User: A tyrosine beside a phenylalanine marks the site on this target, a sigma-70 family RNA polymerase sigma factor from Enterococcaceae. A helical minibinder lies against it.

Target: MNHSELEKLYNLYAKELFFYALSFTKNKSDAEELVSDAFYQLTMQDIFPSHIKFWLFHVVKNKFIDNERKKKRWSFLNIDNLTLTDNKQTDLHLLTKESYYSLYQSINQLKPPYKEITLLFYFLEWSTKEISQYLHISVNQVRVNLHRSRKQLKEILKDDY

Starting binder: MSYEEALKKAEENMSPEDAERVKKLLSRIFNEKGIEAFEAFEKLISEKNVDPKKVLAYLMELLDEIDSPNPDEDAQLLVKFVIAVFS

Modelled complex:
């Protein structure tokens, strides 16, 4: 992969990938690291993935899961370090409108699996077909989950007031 | 702000295509729900320091009460509208 191709892919996907990573990490620096790692891993591929966007998103998610498993093992082996300083919530309004940030924060209260689908659909504006392909579920199941997530989100938006 | 001011703000902060889509969606919602729903909406958005979460919750409730052929896409458009209009 040459520098121009990598720059194009970064410009296309880095912002969405950051918000996706941030939804897991709740920490800007950790999200930036996951994004950087995903693009680095892309440059290391001998054979490019058939769907580069989905591949990047999977790498971020899988790396986060691996990091959480590593933290769990370290916590088990070294109990005195369980008081790790919690990461501050990233100041998203420097990157977007305050209303966007306010609504984005509401998704953190959604139960699994609704948080991910809500983020992909409402905040990253993925189509139901893209979400279906990415999550390996039917479009009908995506719509069922969107219906349920919308009900839950509506209740959260009311209760926050 | 008034409904007309909210639509103007949406036009300034959305693509022309999305702004037209949301204007049509809101017209359909209020035509189907009637004047009382519209007046409640205008009262809500004219409040001092209106909370965008409260506006979105109200519009989503109205959307649930009509028979939209594309409820997921309409809800997505309402999220974009609230983001565009309320800072």
């Amino acid at each position: 992969m040459n520098h121009s191709e990598l720059e194009k892919l970064y410009n296309l996907y880095a912002k969405e990938l950051f918000f996706y990573a941030l939804s897991f990490t709740k920490n800007k620096s950790d999200a930036e690291e996951l994004v950087s790692d995903a693009f680095y891993q892309l440059t290391m591929q001998d054979i490019f993935p058939s769907h580069i966007k989905f591949w990047l998103f999977h790498v971020v998610k899988n790396k986060f899961i691996d990091n959480e498993r590593k933290k769990k093992r370290w916590s088990f082996l070294n109990i005195d370090n369980l008081t790790l300083t919690d990461n501050k919530q990233t100041d998203l309004h420097l990157l977007t409108k305050e209303s966007y940030y306010s609504l984005y924060q509401s998704i953190n209260q959604l139960k699994p699996p609704y948080k991910e689908i809500t983020l992909l659909f409402y905040f990253l504006e993925w189509s139901t077909k893209e979400i279906s392909q990415y999550l390996h579920i039917s479009v009908n199941q995506v719509r069922v989950n969107l219906h349920r997530s919308r009900k839950q989100l509506k209740e959260i938006l009311k209760d926050d007031y | 702000m008034s409904y007309e001011e909210a639509l103007k703000k949406a036009e300034e902060n959305m693509s022309p295509e999305d702004a037209e889509r949301v204007k049509k969606l809101l017209s359909r919602i209020f035509n189907e729900k009637g004047i009382e729903a519209f007046e409640a909406f205008e009262k809500l958005i004219s409040e001092k320091n209106v909370d965008p979460k409260k506006v979105l919750a109200y519009l989503m409730e109205l959307l649930d009460e009509i028979d939209s052929p594309n409820p997921d896409e309409d809800a997505q458009l309402l999220v974009k509208f609230v983001i565009a209009v309320f800072s």

How are mutations judged?

Advisor: Each step is compared with the parent sequence, the best design so far, which stays unless a variant beats it. All structures and outcomes are computed predictions, not measurements. Residues numbered up to 87 here are the binder's; higher numbers are the target's.

User: Q76 lies against the target's F121 and Y122 and hydrogen-bonds to the F121 backbone. I83 touches Y100 and L103, its backbone bonding to S99. Does Q76Y/I83T leave binding intact?

Advisor: No, predicted binding is severely impaired, and no reliable complex emerges. Tyrosine may crowd the aromatic pair, or threonine may cover the greasy patch poorly.

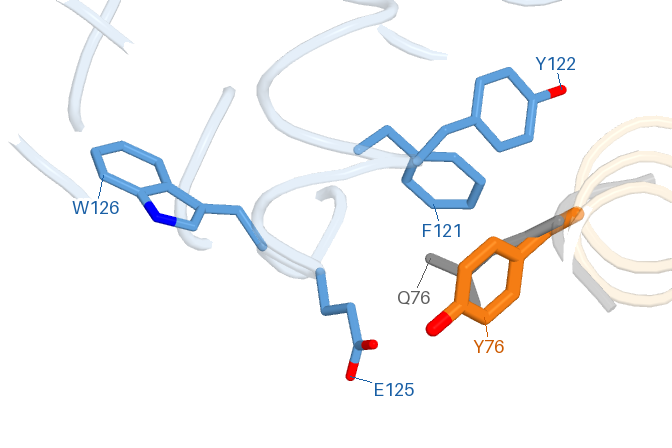
Q76Y near F121, Y122, E125 and W126, with the old side chain gray, the new orange and target residues blue. These views use one predicted model apiece and draw its polar contacts as dashes; some don't hold up in repeat predictions, and the text doesn't count them.

User: M60 rests on R150, E61 pairs with K154 and K158, and P71 grazes R150. How would M60L/E61R/P71E change engagement?

Advisor: It greatly weakens modelled engagement. E71 pairs with R150, but L60 has no stable contact and R61 only brushes Y161. Replacing an acid with a base beside two lysines plausibly contributes.

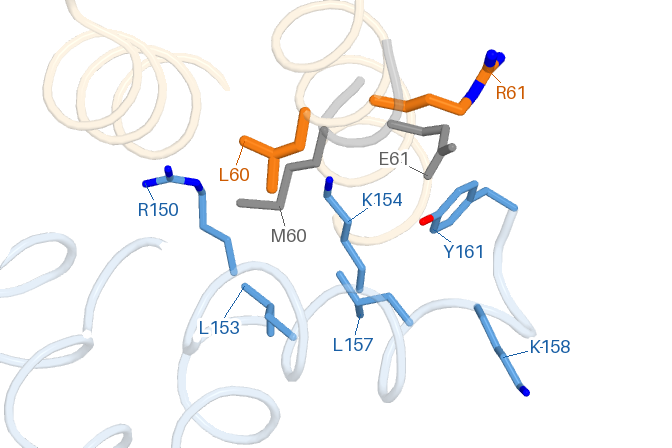
M60L and E61R near R150, K154, L157 and K158.

User: P52 touches S99, while D72 meets F121 and L146 and bridges R143 and R150. What happens to affinity with P52M/D72E?

Advisor: Predicted affinity falls. M52 reaches L103, but E72 loses R150, and backbone bonds to S99 and K97 disappear. The shorter aspartate may fit better between the arginines.

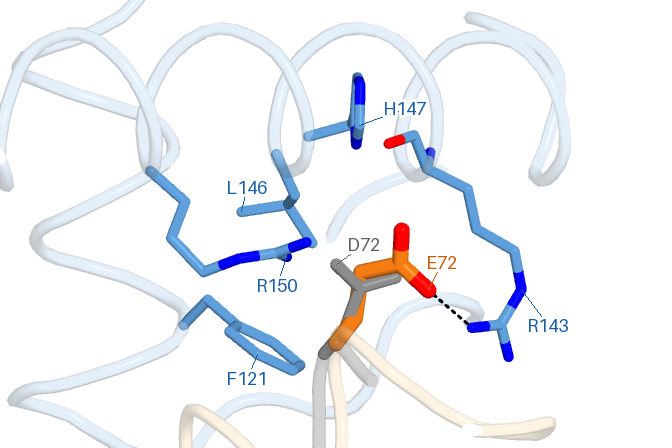
D72E near F121, R143, L146 and R150.

User: V50 has no lasting contact, K54 leans on Y161, and Q76 sits at the aromatic pair. Is V50P/K54P/Q76R tighter or looser?

Advisor: Tighter, as predicted, and it becomes the parent sequence. R76 keeps glutamine's contacts, touches E125 and adds a bond to the W126 backbone. Arginine's reach and hydrogen-bond donors probably suit these carbonyls, though the prolines, with little target contact, could help by stiffening the binder.

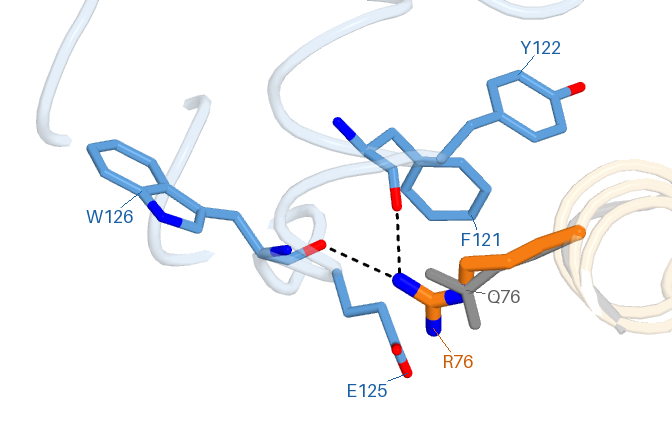
Q76R near F121, Y122, E125 and W126.

User: P52 starts out against S99, P54 skims L157, and K80 pairs with E125. What would you expect from P52F/P54D/K80L?

Advisor: Probably much weaker binding, with no convincing complex predicted. Leucine cannot form the salt bridge, and replacing both prolines may disturb the start of their helix.

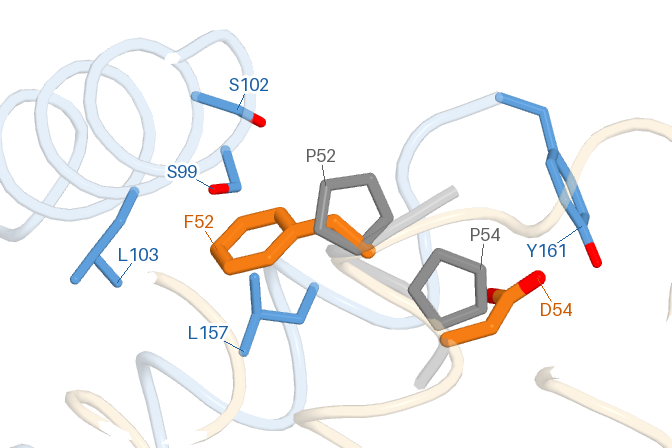
P52F and P54D near S99, L103, L157 and Y161.

User: V79 touches Y122, and I83 covers Y100 and L103. Does binding survive V79A/I83K?

Advisor: It is predicted to suffer. A79 still meets Y122, but K83 loses L103 and the S99 backbone bond, and L56 also leaves L103. A charge probably suits this hydrophobic patch poorly.

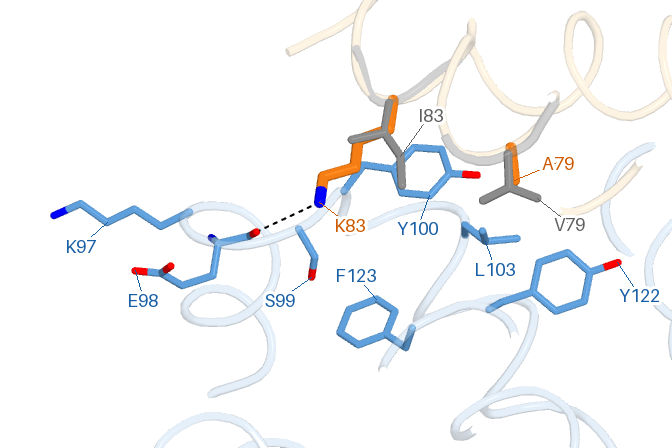
V79A and I83K near S99, Y100, L103 and Y122.

User: N13 grazes K97, and E61 pairs with K154. How would N13K/E61D affect engagement?

Advisor: Modelled engagement is about unchanged, so the parent sequence stays. K13 makes no lasting contact, while D61 pairs with K154 and K158, suggesting either acid serves here.

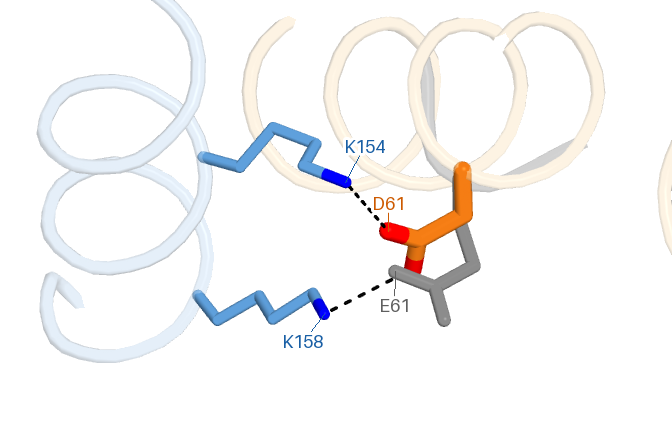
E61D near K154 and K158.

User: N13 skims K97, E73 touches F121 and pairs with R143, and R76 bonds to the F121 and W126 backbones. Where does affinity go with N13L/E73R/R76L?

Advisor: Predicted affinity falls steeply. L13 makes no stable contact, and L76 keeps the aromatic contacts without the hydrogen bonds. R73 only brushes F121, and both positions 72 and 73 lose R143. These polar losses likely matter.

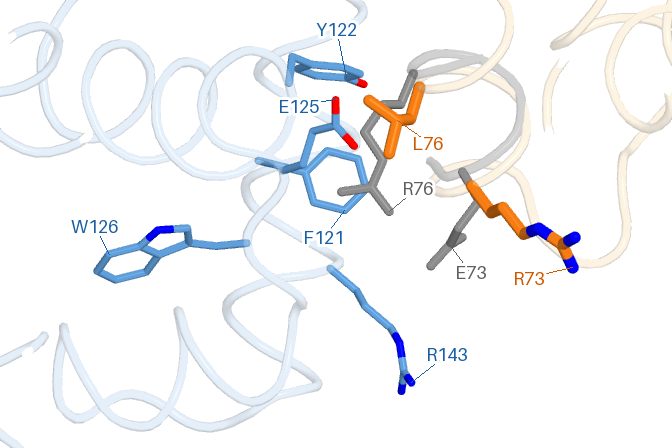
E73R and R76L near F121, Y122, W126 and R143.

User: P54 grazes L157, L56 nestles against L103 and L157, and E61 pairs with K154. Is P54F/L56E/E61Y a tighter or looser binder?

Advisor: Far looser in the prediction, which finds no dependable arrangement. Burying glutamate between two leucines is a likely cost, as is losing the acid at 61.

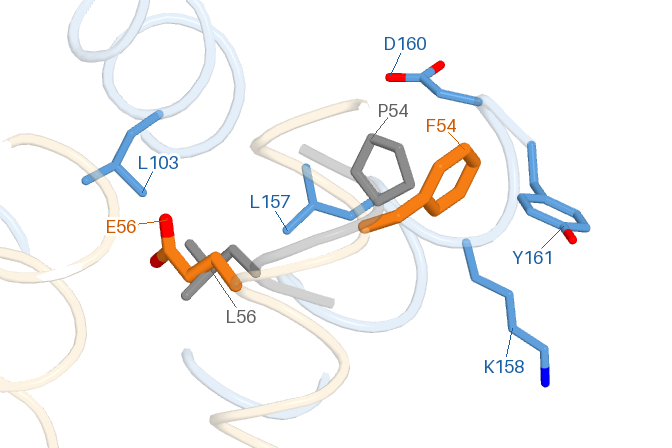
P54F and L56E near L103, L157 and Y161.

User: K53 lies along L157 and pairs with D160, E61 pairs with K154, and P71 skims R150. What should K53M/E61V/P71N do?

Advisor: Probably weaken binding greatly, as no credible complex is modelled. Removing both charged partners may explain it.

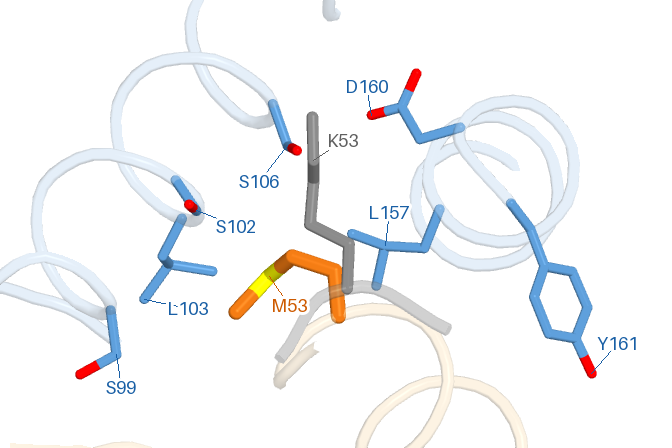
K53M near S102, L157 and D160.

User: E61 pairs with K154, and D64 with R150 and K154. Does E61A/D64P preserve binding?

Advisor: No, predicted binding drops drastically, leaving no trustworthy placement. Both acids facing this basic patch are gone, and proline may also distort the helix.

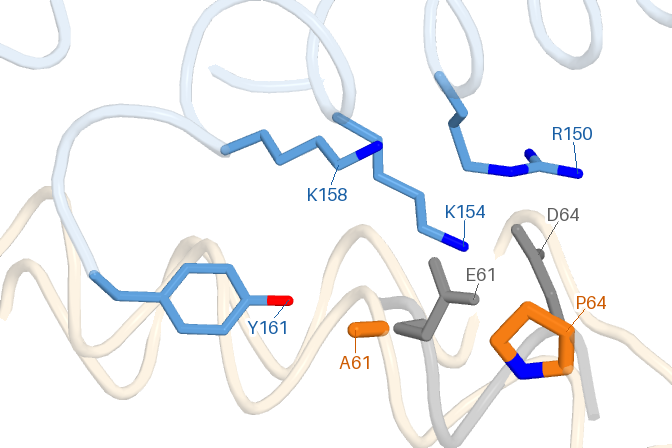
E61A and D64P near R150, K154 and K158.

User: D51 grazes Y161, and M60 rests on R150 and K154. How would D51A/M60F alter engagement?

Advisor: It strengthens modelled engagement, giving a new parent sequence. F60 keeps methionine's contacts and adds L153 and L157, so the ring probably fills a hydrophobic gap, although E61 loses its K154 salt bridge. A51 has no stable contact, but removing an acid near D160 could also help.

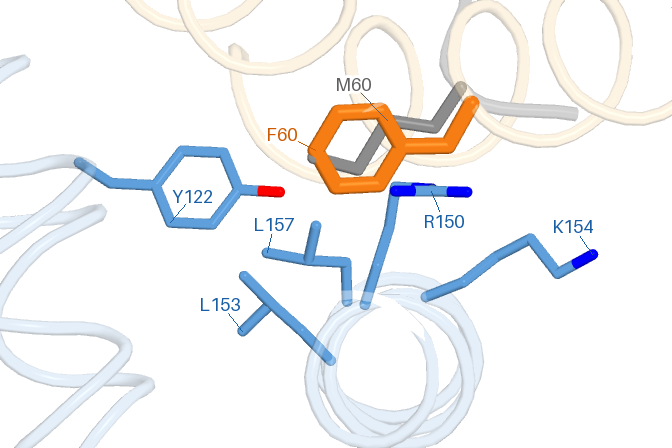
M60F near R150, L153, K154 and L157.

User: K53 pairs with D160, D72 bridges R143 and R150, and S87 hydrogen-bonds to K97. What happens to affinity with K53R/D72E/S87N?

Advisor: Predicted affinity falls. R53 trades D160 for bonds to S106 and the I156 backbone, while N87 touches K97 without bonding. E72 again holds only one arginine, this time R150, which supports aspartate being the better fit.

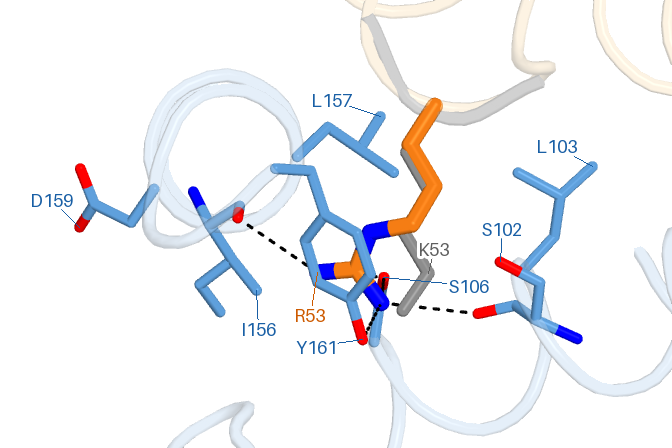
K53R near S106, I156, L157 and Y161.

User: K80 pairs with E125, and S87 bonds to K97. Is K80S/S87A tighter or looser?

Advisor: Looser, by the prediction. S80 hardly reaches E125, and A87 touches K97 without a hydrogen bond. D72 and E73 also lose R143, so the helix may shift without these anchors.

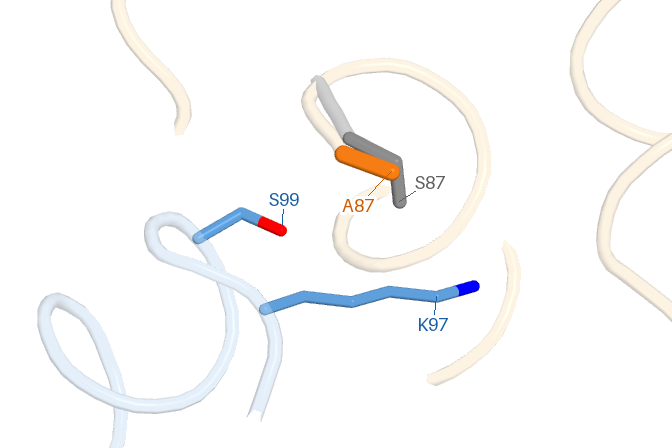
S87A near K97 and S99.

User: P54 now touches Y161, R76 bonds to the F121, E125 and W126 backbones, and V82 grazes L103. What do you expect of P54Q/R76H/V82I?

Advisor: Much weaker predicted binding. Q54 and I82 keep similar contacts, but H76 swaps arginine's hydrogen bonds for one to the Y122 backbone, and the bonds to K97 vanish. Histidine is probably too short to substitute.

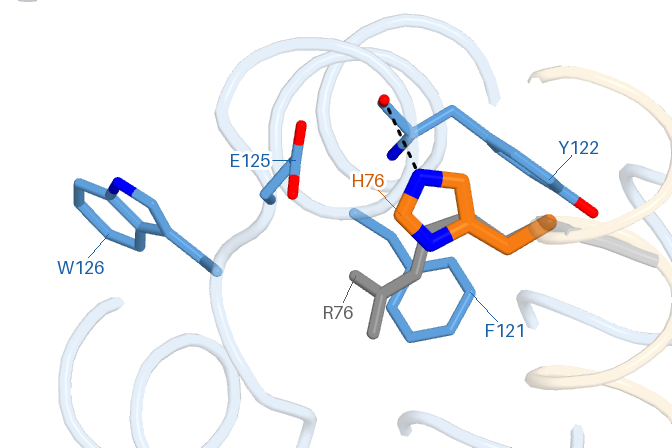
R76H near F121, Y122, E125 and W126.

User: Which design is best overall?

Advisor: The one carrying V50P/D51A/K54P/M60F/Q76R, predicted to bind far better than the start, with a confidently modelled interface.

Final binder: MSYEEALKKAEENMSPEDAERVKKLLSRIFNEKGIEAFEAFEKLISEKNPAPKPVLAYLFELLDEIDSPNPDEDARLLVKFVIAVFS

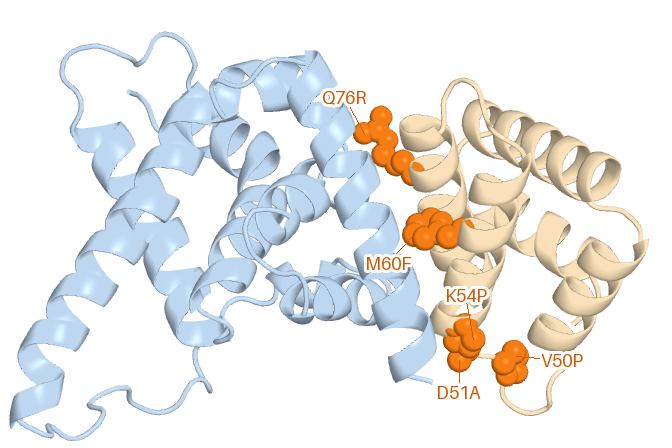
The final complex, with the target pale blue, the binder pale orange and changed side chains as orange spheres.

User: What does this target want from a binder?

Advisor: The predictions favor hydrophobic side chains at the center: L56 and I83 on L103, F60 against L153 and L157, and V79 on Y122. They favor arginine at 76, lying across F121 and Y122 and bonding to the nearby backbone.

Around these, they favor complementary charges: aspartate at 72 between R143 and R150, E73 toward R143, acids at 61 and 64 facing R150, K154 and K158, and lysines at 53 and 80 for D160 and E125. S87 adds a hydrogen bond to K97.

They argue against charges at 56 or 83, removing or reversing those salt bridges, lengthening D72, proline at 64, and tyrosine, leucine or histidine at 76. Since every step combines mutations, each single-position preference remains an inference.